Reshaping a minibinder for a phage tail assembly protein

One threonine stands out on the phage tail assembly protein from Burkholderiaceae, because it sits where the second and third helices of a 64-residue minibinder meet the target. On one side of it lies a hydrophobic patch, and on the other an acidic loop. Every structure and outcome here is a computer prediction, and none has been measured.

The target sequence is: MNQPDEKTIPLRKPVKLGSGESEVVYDKLPLREPTAGELDKATSTGGSNIGIGITLIHLVSGLPKSAVEKLSQRDFAEANEYLAGFTDDGPTASAT

The starting binder is: SMSEKEKRMVRIAERLAREAVERGDYRSGQRELKRTARENGAASNAFSLSYRFKQYVPAFERQQ

In silico complex, binder last:
Amino acid sequence: MNQPDEKTIPLRKPVKLGSGESEVVYDKLPLREPTAGELDKATSTGGSNIGIGITLIHLVSGLPKSAVEKLSQRDFAEANEYLAGFTDDGPTASAT
Amino acid sequence: SMSEKEKRMVRIAERLAREAVERGDYRSGQRELKRTARENGAASNAFSLSYRFKQYVPAFERQQ
């Protein structure tokens, strides 16, 4: 029901990278369904569950990994919950 | 390396996948997993836990 193909999360806490003239501010997080290759890349390192989420968000959002690492816990959780929706439509149409 | 909370949540995901296969209702199992993750302060793990749930399903289906 709430699993759109794309979702842009407005960040509760914008992320700032760099300083002075080089400062970049990210105030939203564009997400979409991951490709099989992106899933493979994010899950293949054997890292923590948090690290998997960071890598996947980086790949599907285009934000630098360092920006994703600075997401607030609430924004990071919302992103993870959205992406989890692409894995929770498991097949139940098959005969049991 | 995973924390003890993360390890516990992975075990819960495995159990919920087994139960989902047994009752033939995978969507309800995923919904319960998401709810349980939130209740345990593990919403930041929601994607990885849901992914692990889906990885367990084919193995448990072969056990049916």

That threonine is Thr87. The binder's third helix lays Phe47 beside it, while the second helix reaches the target's Glu81, Asp88 and Asp89. Each mutant is made from the current lead, initially this starting design.

How does F47T rank against the current lead? Below it in predicted binding. The binder's Phe47 rests against the target's Leu39, Ile52, Leu56, Asn80, Leu83, Ala84 and Thr87, whereas the mutant has no reliable bound structure. Threonine is probably too small and polar for this mostly oily pocket.

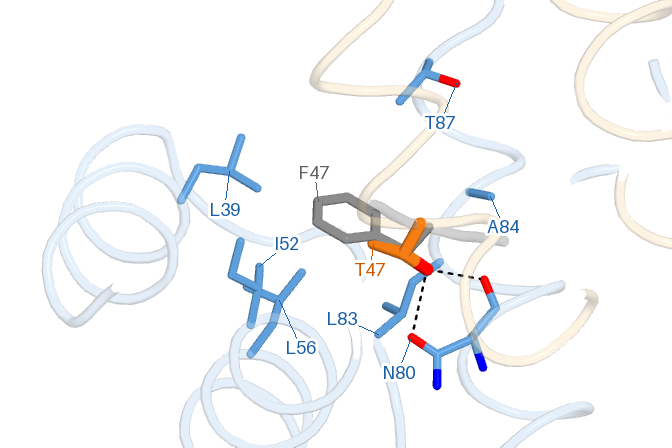
F47T, with the old side chain in gray, the new one in orange and target residues, including Leu39, Ile52 and Leu83, in blue. Each close-up shows one of several predicted models, with close polar atoms joined by dashes; only those that persist from model to model count as bonds in the text.

Does E6D/Y51D make the complex less stable? Yes, predicted stability falls. The binder's Glu6, in the first helix, only grazes the target's Ser48, Asn49 and Ile50, while Tyr51, in the third, leans on the target's Thr43. The mutant cannot be placed with confidence. Trading an aromatic ring for a short acid may be the cost, but the two mutations are not separated.

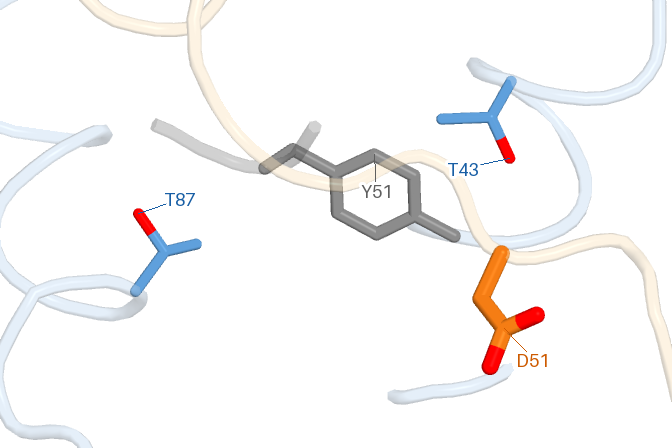
Y51D laid onto the earlier design's pose, beside the target's Thr43 and Thr87.

How does Q30R/S50H alter recognition of the target? Predicted recognition improves greatly, and this mutant becomes the current lead. In the binder's second helix, Arg30 keeps glutamine's hydrogen bond to the backbone of the target's Thr87, adds one to its side chain and forms a salt bridge with neighbouring Asp88. In the third helix, His50 gives up serine's hydrogen bonds and rests against the target's Ala84 and Thr87. The binder's Glu6 also gains hydrogen bonds to the target backbone at Asn49 and Ile50. A positive charge plausibly suits the acidic loop, though the gain belongs to the pair.

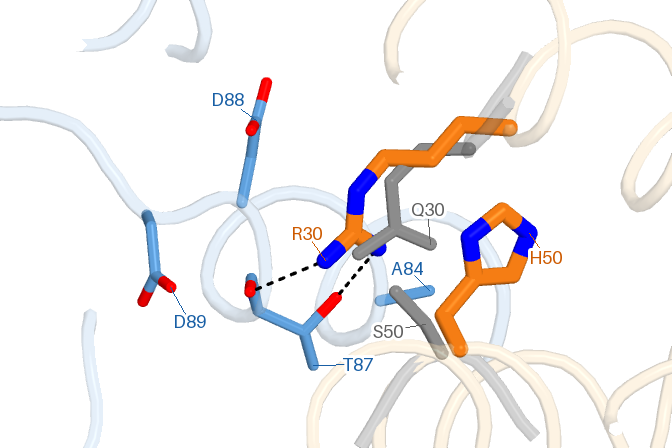
Q30R/S50H with the target's Ala84, Thr87, Asp88 and Asp89.

Where does M2L stand against the current lead? Far below it in predicted binding. Methionine and leucine both touch the target's Ser48 from the binder's N-terminal loop. The binder's Glu6 stops packing against the target's Asn49, but that hardly explains so large a drop.

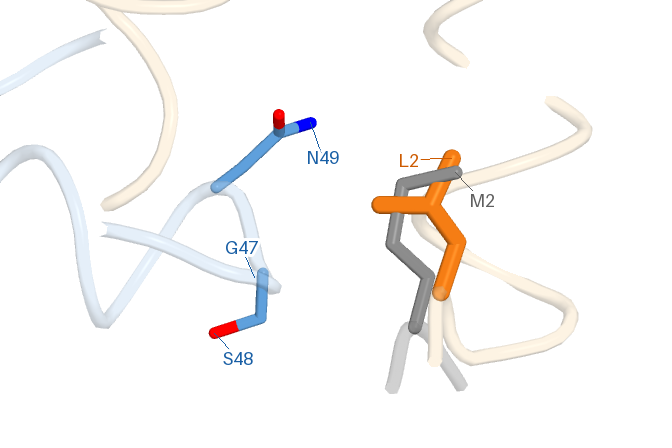
M2L beside the target's Gly47, Ser48 and Asn49.

Does F47H loosen the association? Yes, it is predicted to be much less stable. The binder's phenyl ring sits among the target's Leu39, Ile52, Leu56 and Leu83, and with histidine no dependable binding arrangement emerges. Taken with the threonine result, this suggests that the pocket needs a side chain both large and nonpolar.

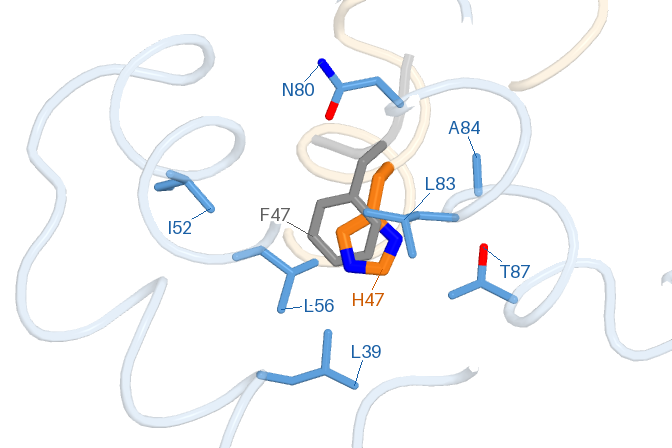
F47H among the target's Leu39, Ile52, Leu56 and Leu83.

What does R27E/S48L do to recognition? Modelled recognition worsens sharply. Arg27, in the binder's second helix, has no steady partner in the current lead, while Ser48, in the third, hydrogen bonds to the backbone of the target's Asn49. The mutant's position on the target is uncertain. A leucine side chain cannot make that bond, and glutamate adds negative charge facing an acidic target, so either could contribute.

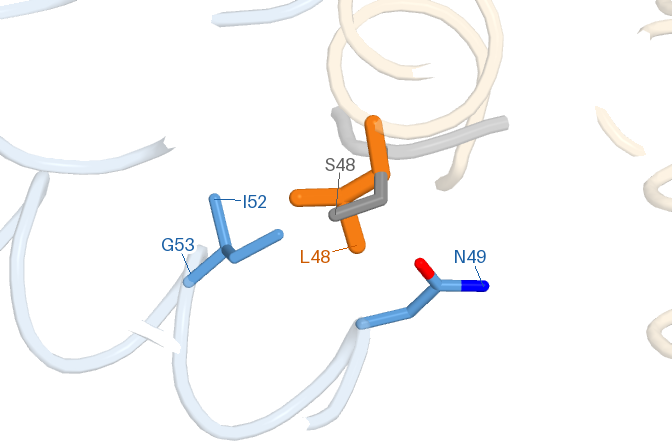
S48L near the target's Asn49, Ile52 and Gly53.

How does A43G/R52Y compare with the current lead? Its predicted binding is far weaker. From the binder's third helix, Ala43 touches the target's Glu81 and Arg52 hydrogen bonds to the target's Asn49. The mutant yields no trustworthy complex. Glycine may loosen the helix and tyrosine may fail to replace arginine's bond, but their effects cannot be told apart.

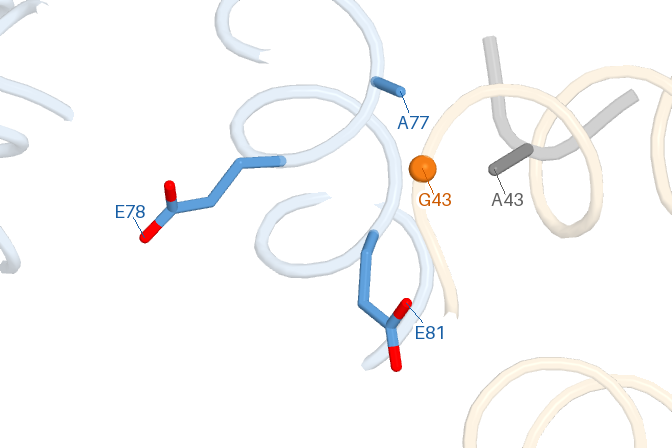
A43G with the target's Ala77, Glu78 and Glu81.

Is the complex less stable with S44D? No, it is predicted to be more stable, and the mutation joins the current lead. Like serine, Asp44 in the binder's third helix touches the target's Phe76, hydrogen bonds to Gln73 and uses its backbone to bond with Asn80. It also reaches the target's Ile50 and Ala77. Elsewhere, the backbone of the binder's Phe47 gains a bond to the target's Asn80, although the Arg30 salt bridge drops out of this model. A closer fit at this end of the helix may explain the gain.

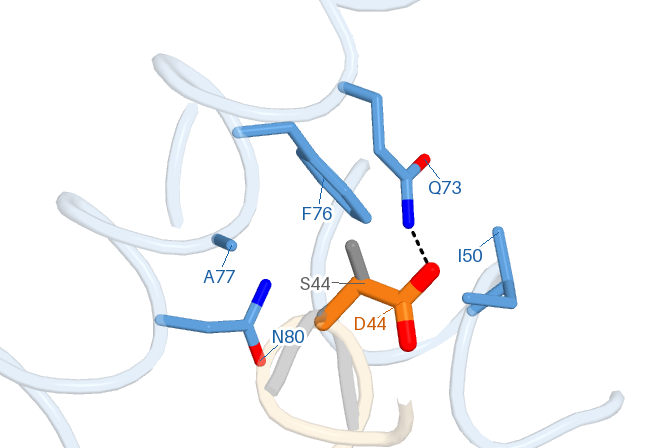
S44D with the target's Ile50, Gln73, Phe76, Ala77 and Asn80.

How does P58E change the way the binder recognises the target? Predicted recognition improves, so this mutation is carried forward too. Neither residue makes a lasting target contact from this spot late in the third helix. The binder's Arg52 regains a hydrogen bond to the target's Asn49, while its Arg27 loses touch with the target's Pro91. Proline disrupts helices, so the benefit may come indirectly from a steadier helix.

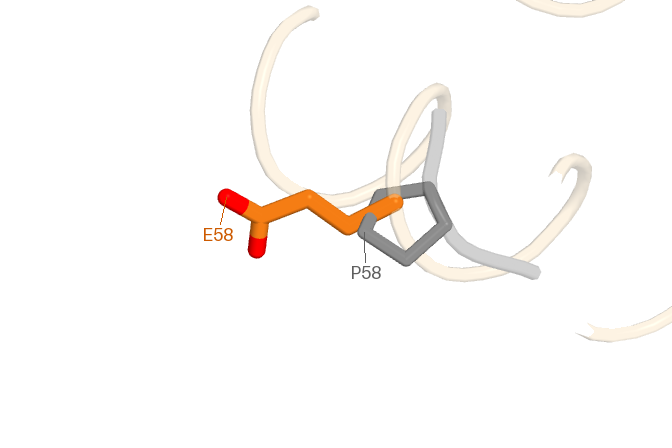
P58E, with no target residue close enough to be drawn.

Where does Y51Q rank? Far below the current lead in predicted binding. The binder's Tyr51 lies against the target's Thr43, but glutamine touches Thr87 instead. The binder's Glu6 and Arg52 also lose hydrogen bonds to the target's Ile50 and Asn49, respectively. The ring may help seat this whole side of the interface, which would also fit the earlier mutant carrying aspartate here.

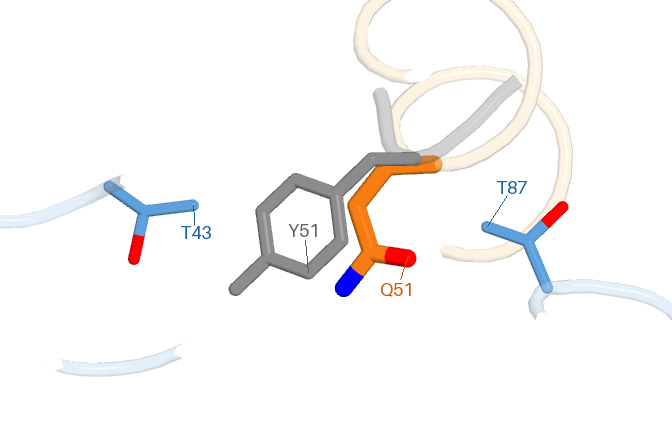
Y51Q with the target's Thr43 and Thr87.

Does K54A destabilise the association? Yes, computed stability falls. In the current lead, Lys54 on the third helix forms a salt bridge with the target's Asp89. Alanine merely brushes the target's Thr87, and the missing charge pair is a likely cause.

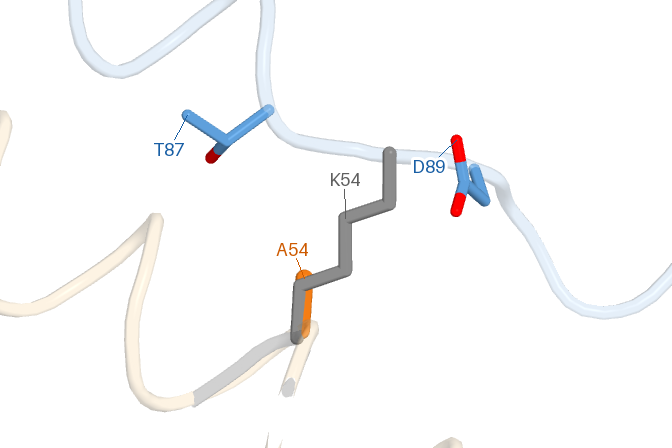
K54A beside the target's Thr87 and Asp89.

How does A46N/H50N affect recognition? It becomes much worse in the prediction. On the binder's third helix, Ala46 fits against the target's Asn80 and Glu81, and His50 against the target's Ala84 and Thr87. The mutant has no convincing bound position. Asparagine might crowd the first site or cover the second less well, but neither change is tested alone.

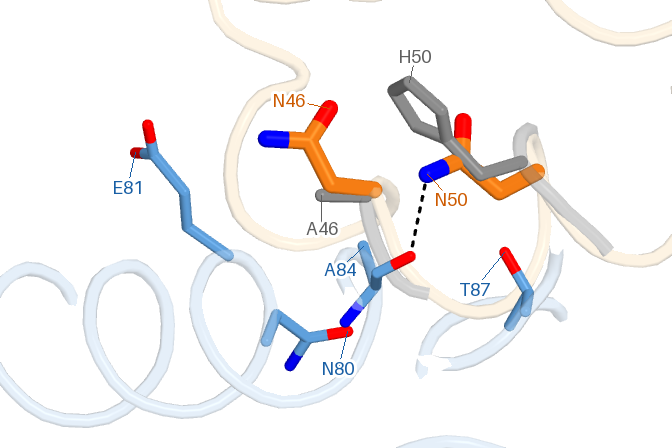
A46N/H50N with the target's Asn80, Glu81, Ala84 and Thr87.

How does V57F rank against the current lead? About level in predicted binding, so it is not kept. Valine, late in the third helix, has no steady target contact, whereas phenylalanine reaches the target's Pro91. The binder's Tyr26 gains contacts with the target's Thr87 and Asp89, but its Phe47 and His50 both lose touch with Thr87. The gains and losses may cancel.

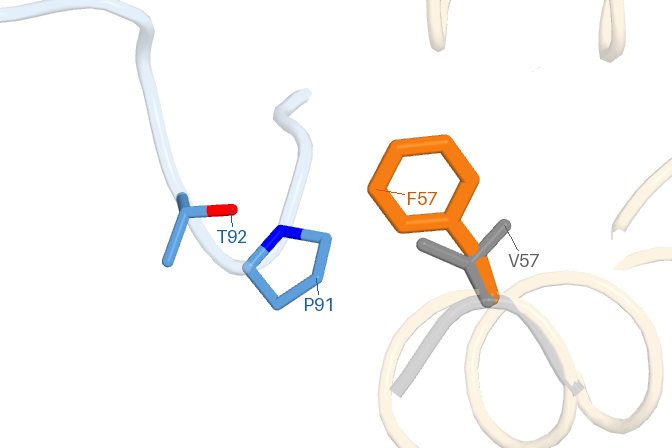
V57F near the target's Pro91 and Thr92.

Does K54T make the complex less stable? Yes, predicted stability drops. Threonine hydrogen bonds to the backbone of the target's Thr87, but lysine's salt bridge to Asp89 is gone. As with alanine, the binder's Arg30 also stops resting against Thr87. Both results suggest that a long, positive side chain suits this position.

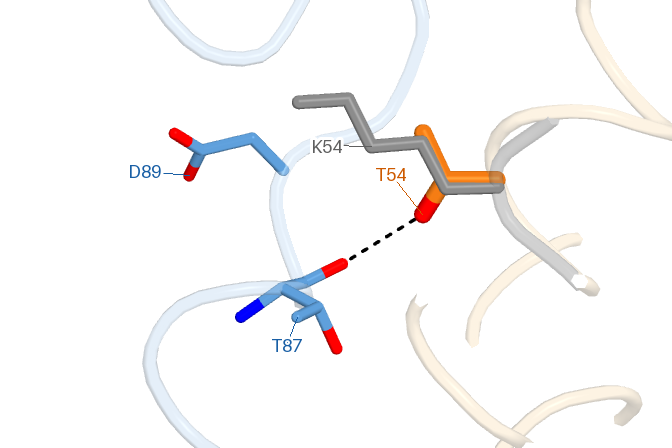
K54T beside the target's Thr87 and Asp89.

What happens to recognition with R30M? It is predicted to worsen greatly. In the current lead, Arg30 hydrogen bonds to the target's Thr87 and again shows its salt bridge with Asp88. Methionine only skims those residues, and a new bond from the binder's His50 to Thr87 does not make up for it. Length without charge or hydrogen bond donors appears insufficient here.

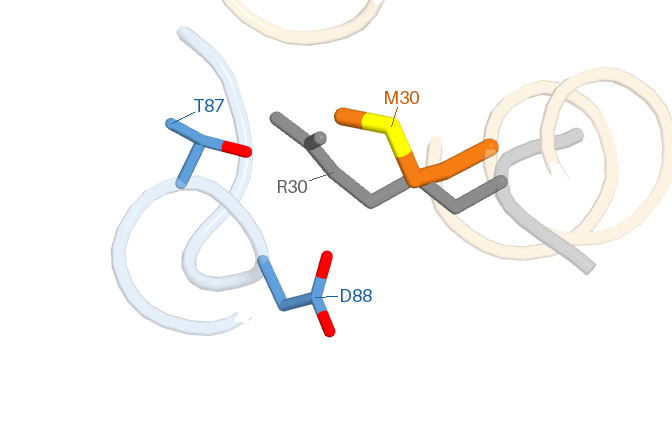
R30M with the target's Thr87 and Asp88.

Where does E61I stand against the current lead? Roughly level in predicted binding, and the lead stays as it is. Neither side chain engages the target steadily from the far end of the third helix, which probably explains the tolerance.

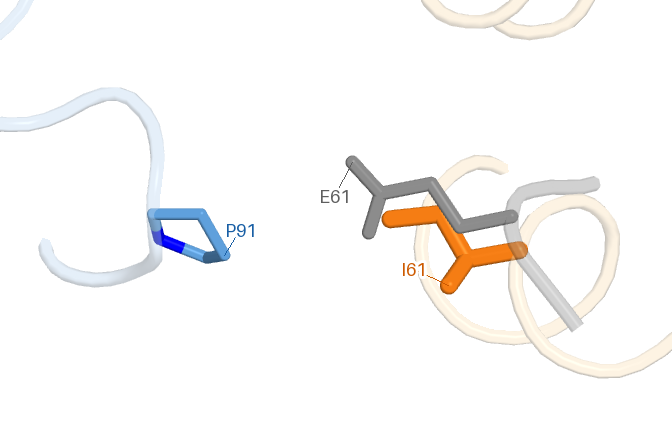
E61I with the target's Pro91.

Does S1Q weaken the association? No, predicted stability is about the same, and serine stays. At the binder's N-terminus, both residues make only glancing contact with the target's Gly47 and Ser48.

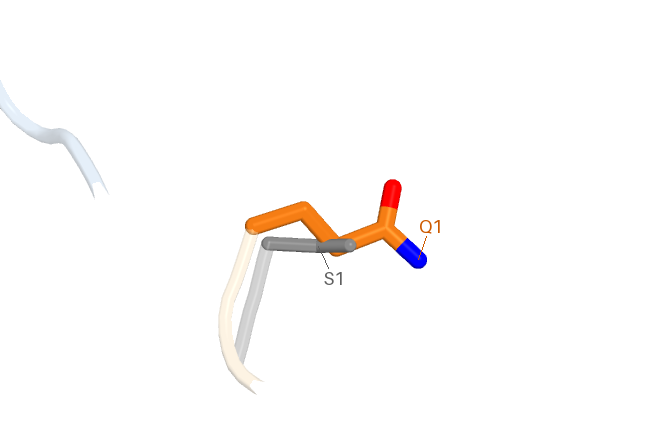
S1Q near the target's Gly47 and Ser48.

How does R38E alter recognition? Predicted recognition is far worse. Arg38, in the binder's second helix, forms a salt bridge with the target's Glu81. Glutamate puts a negative charge beside that acid, probably turning attraction into repulsion.

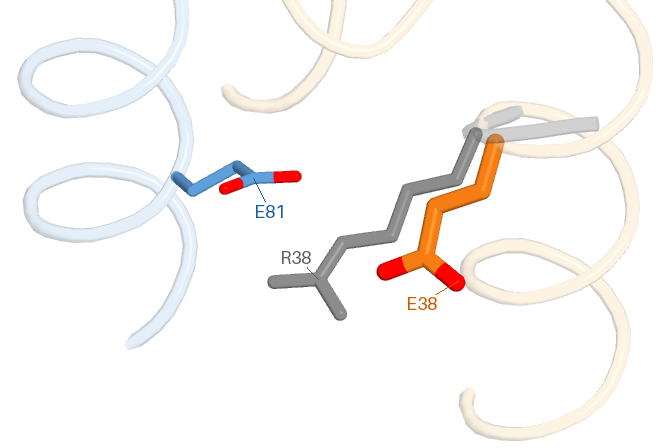
R38E beside the target's Glu81.

The best design overall carries Q30R/S44D/S50H/P58E. It has a confidently modelled interface and is predicted to bind far better than the starting binder.

Its sequence is: SMSEKEKRMVRIAERLAREAVERGDYRSGRRELKRTARENGAADNAFSLHYRFKQYVEAFERQQ

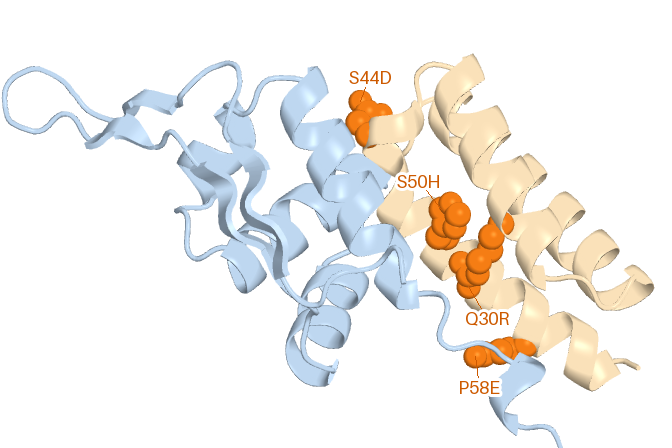
The final complex, with the target in pale blue, the binder in pale orange and the side chains that differ from the start as orange spheres.

For this target, the predictions favor an aromatic centre flanked by positive charges. The binder's Phe47 fills the hydrophobic pocket, and its Tyr51 covers the target's Thr43. The binder's Arg30, Arg38 and Lys54 pair with the target's Asp88, Glu81 and Asp89, respectively, with Arg30 also bonding to Thr87. Aspartate is favored over serine at binder position 44, and glutamate over proline at 58. The binder's His50, Arg52 and small residues at 43, 46 and 48 look worth keeping, though that evidence comes from paired mutations, and Met2 is preferred to leucine for unclear reasons.

The changes tried at binder positions 1, 57 and 61 make little difference. What the predictions disfavor is a smaller, polar side chain at 47 or 51, a loss of positive charge at 30 or 54, and an acid at 38 facing the target's Glu81.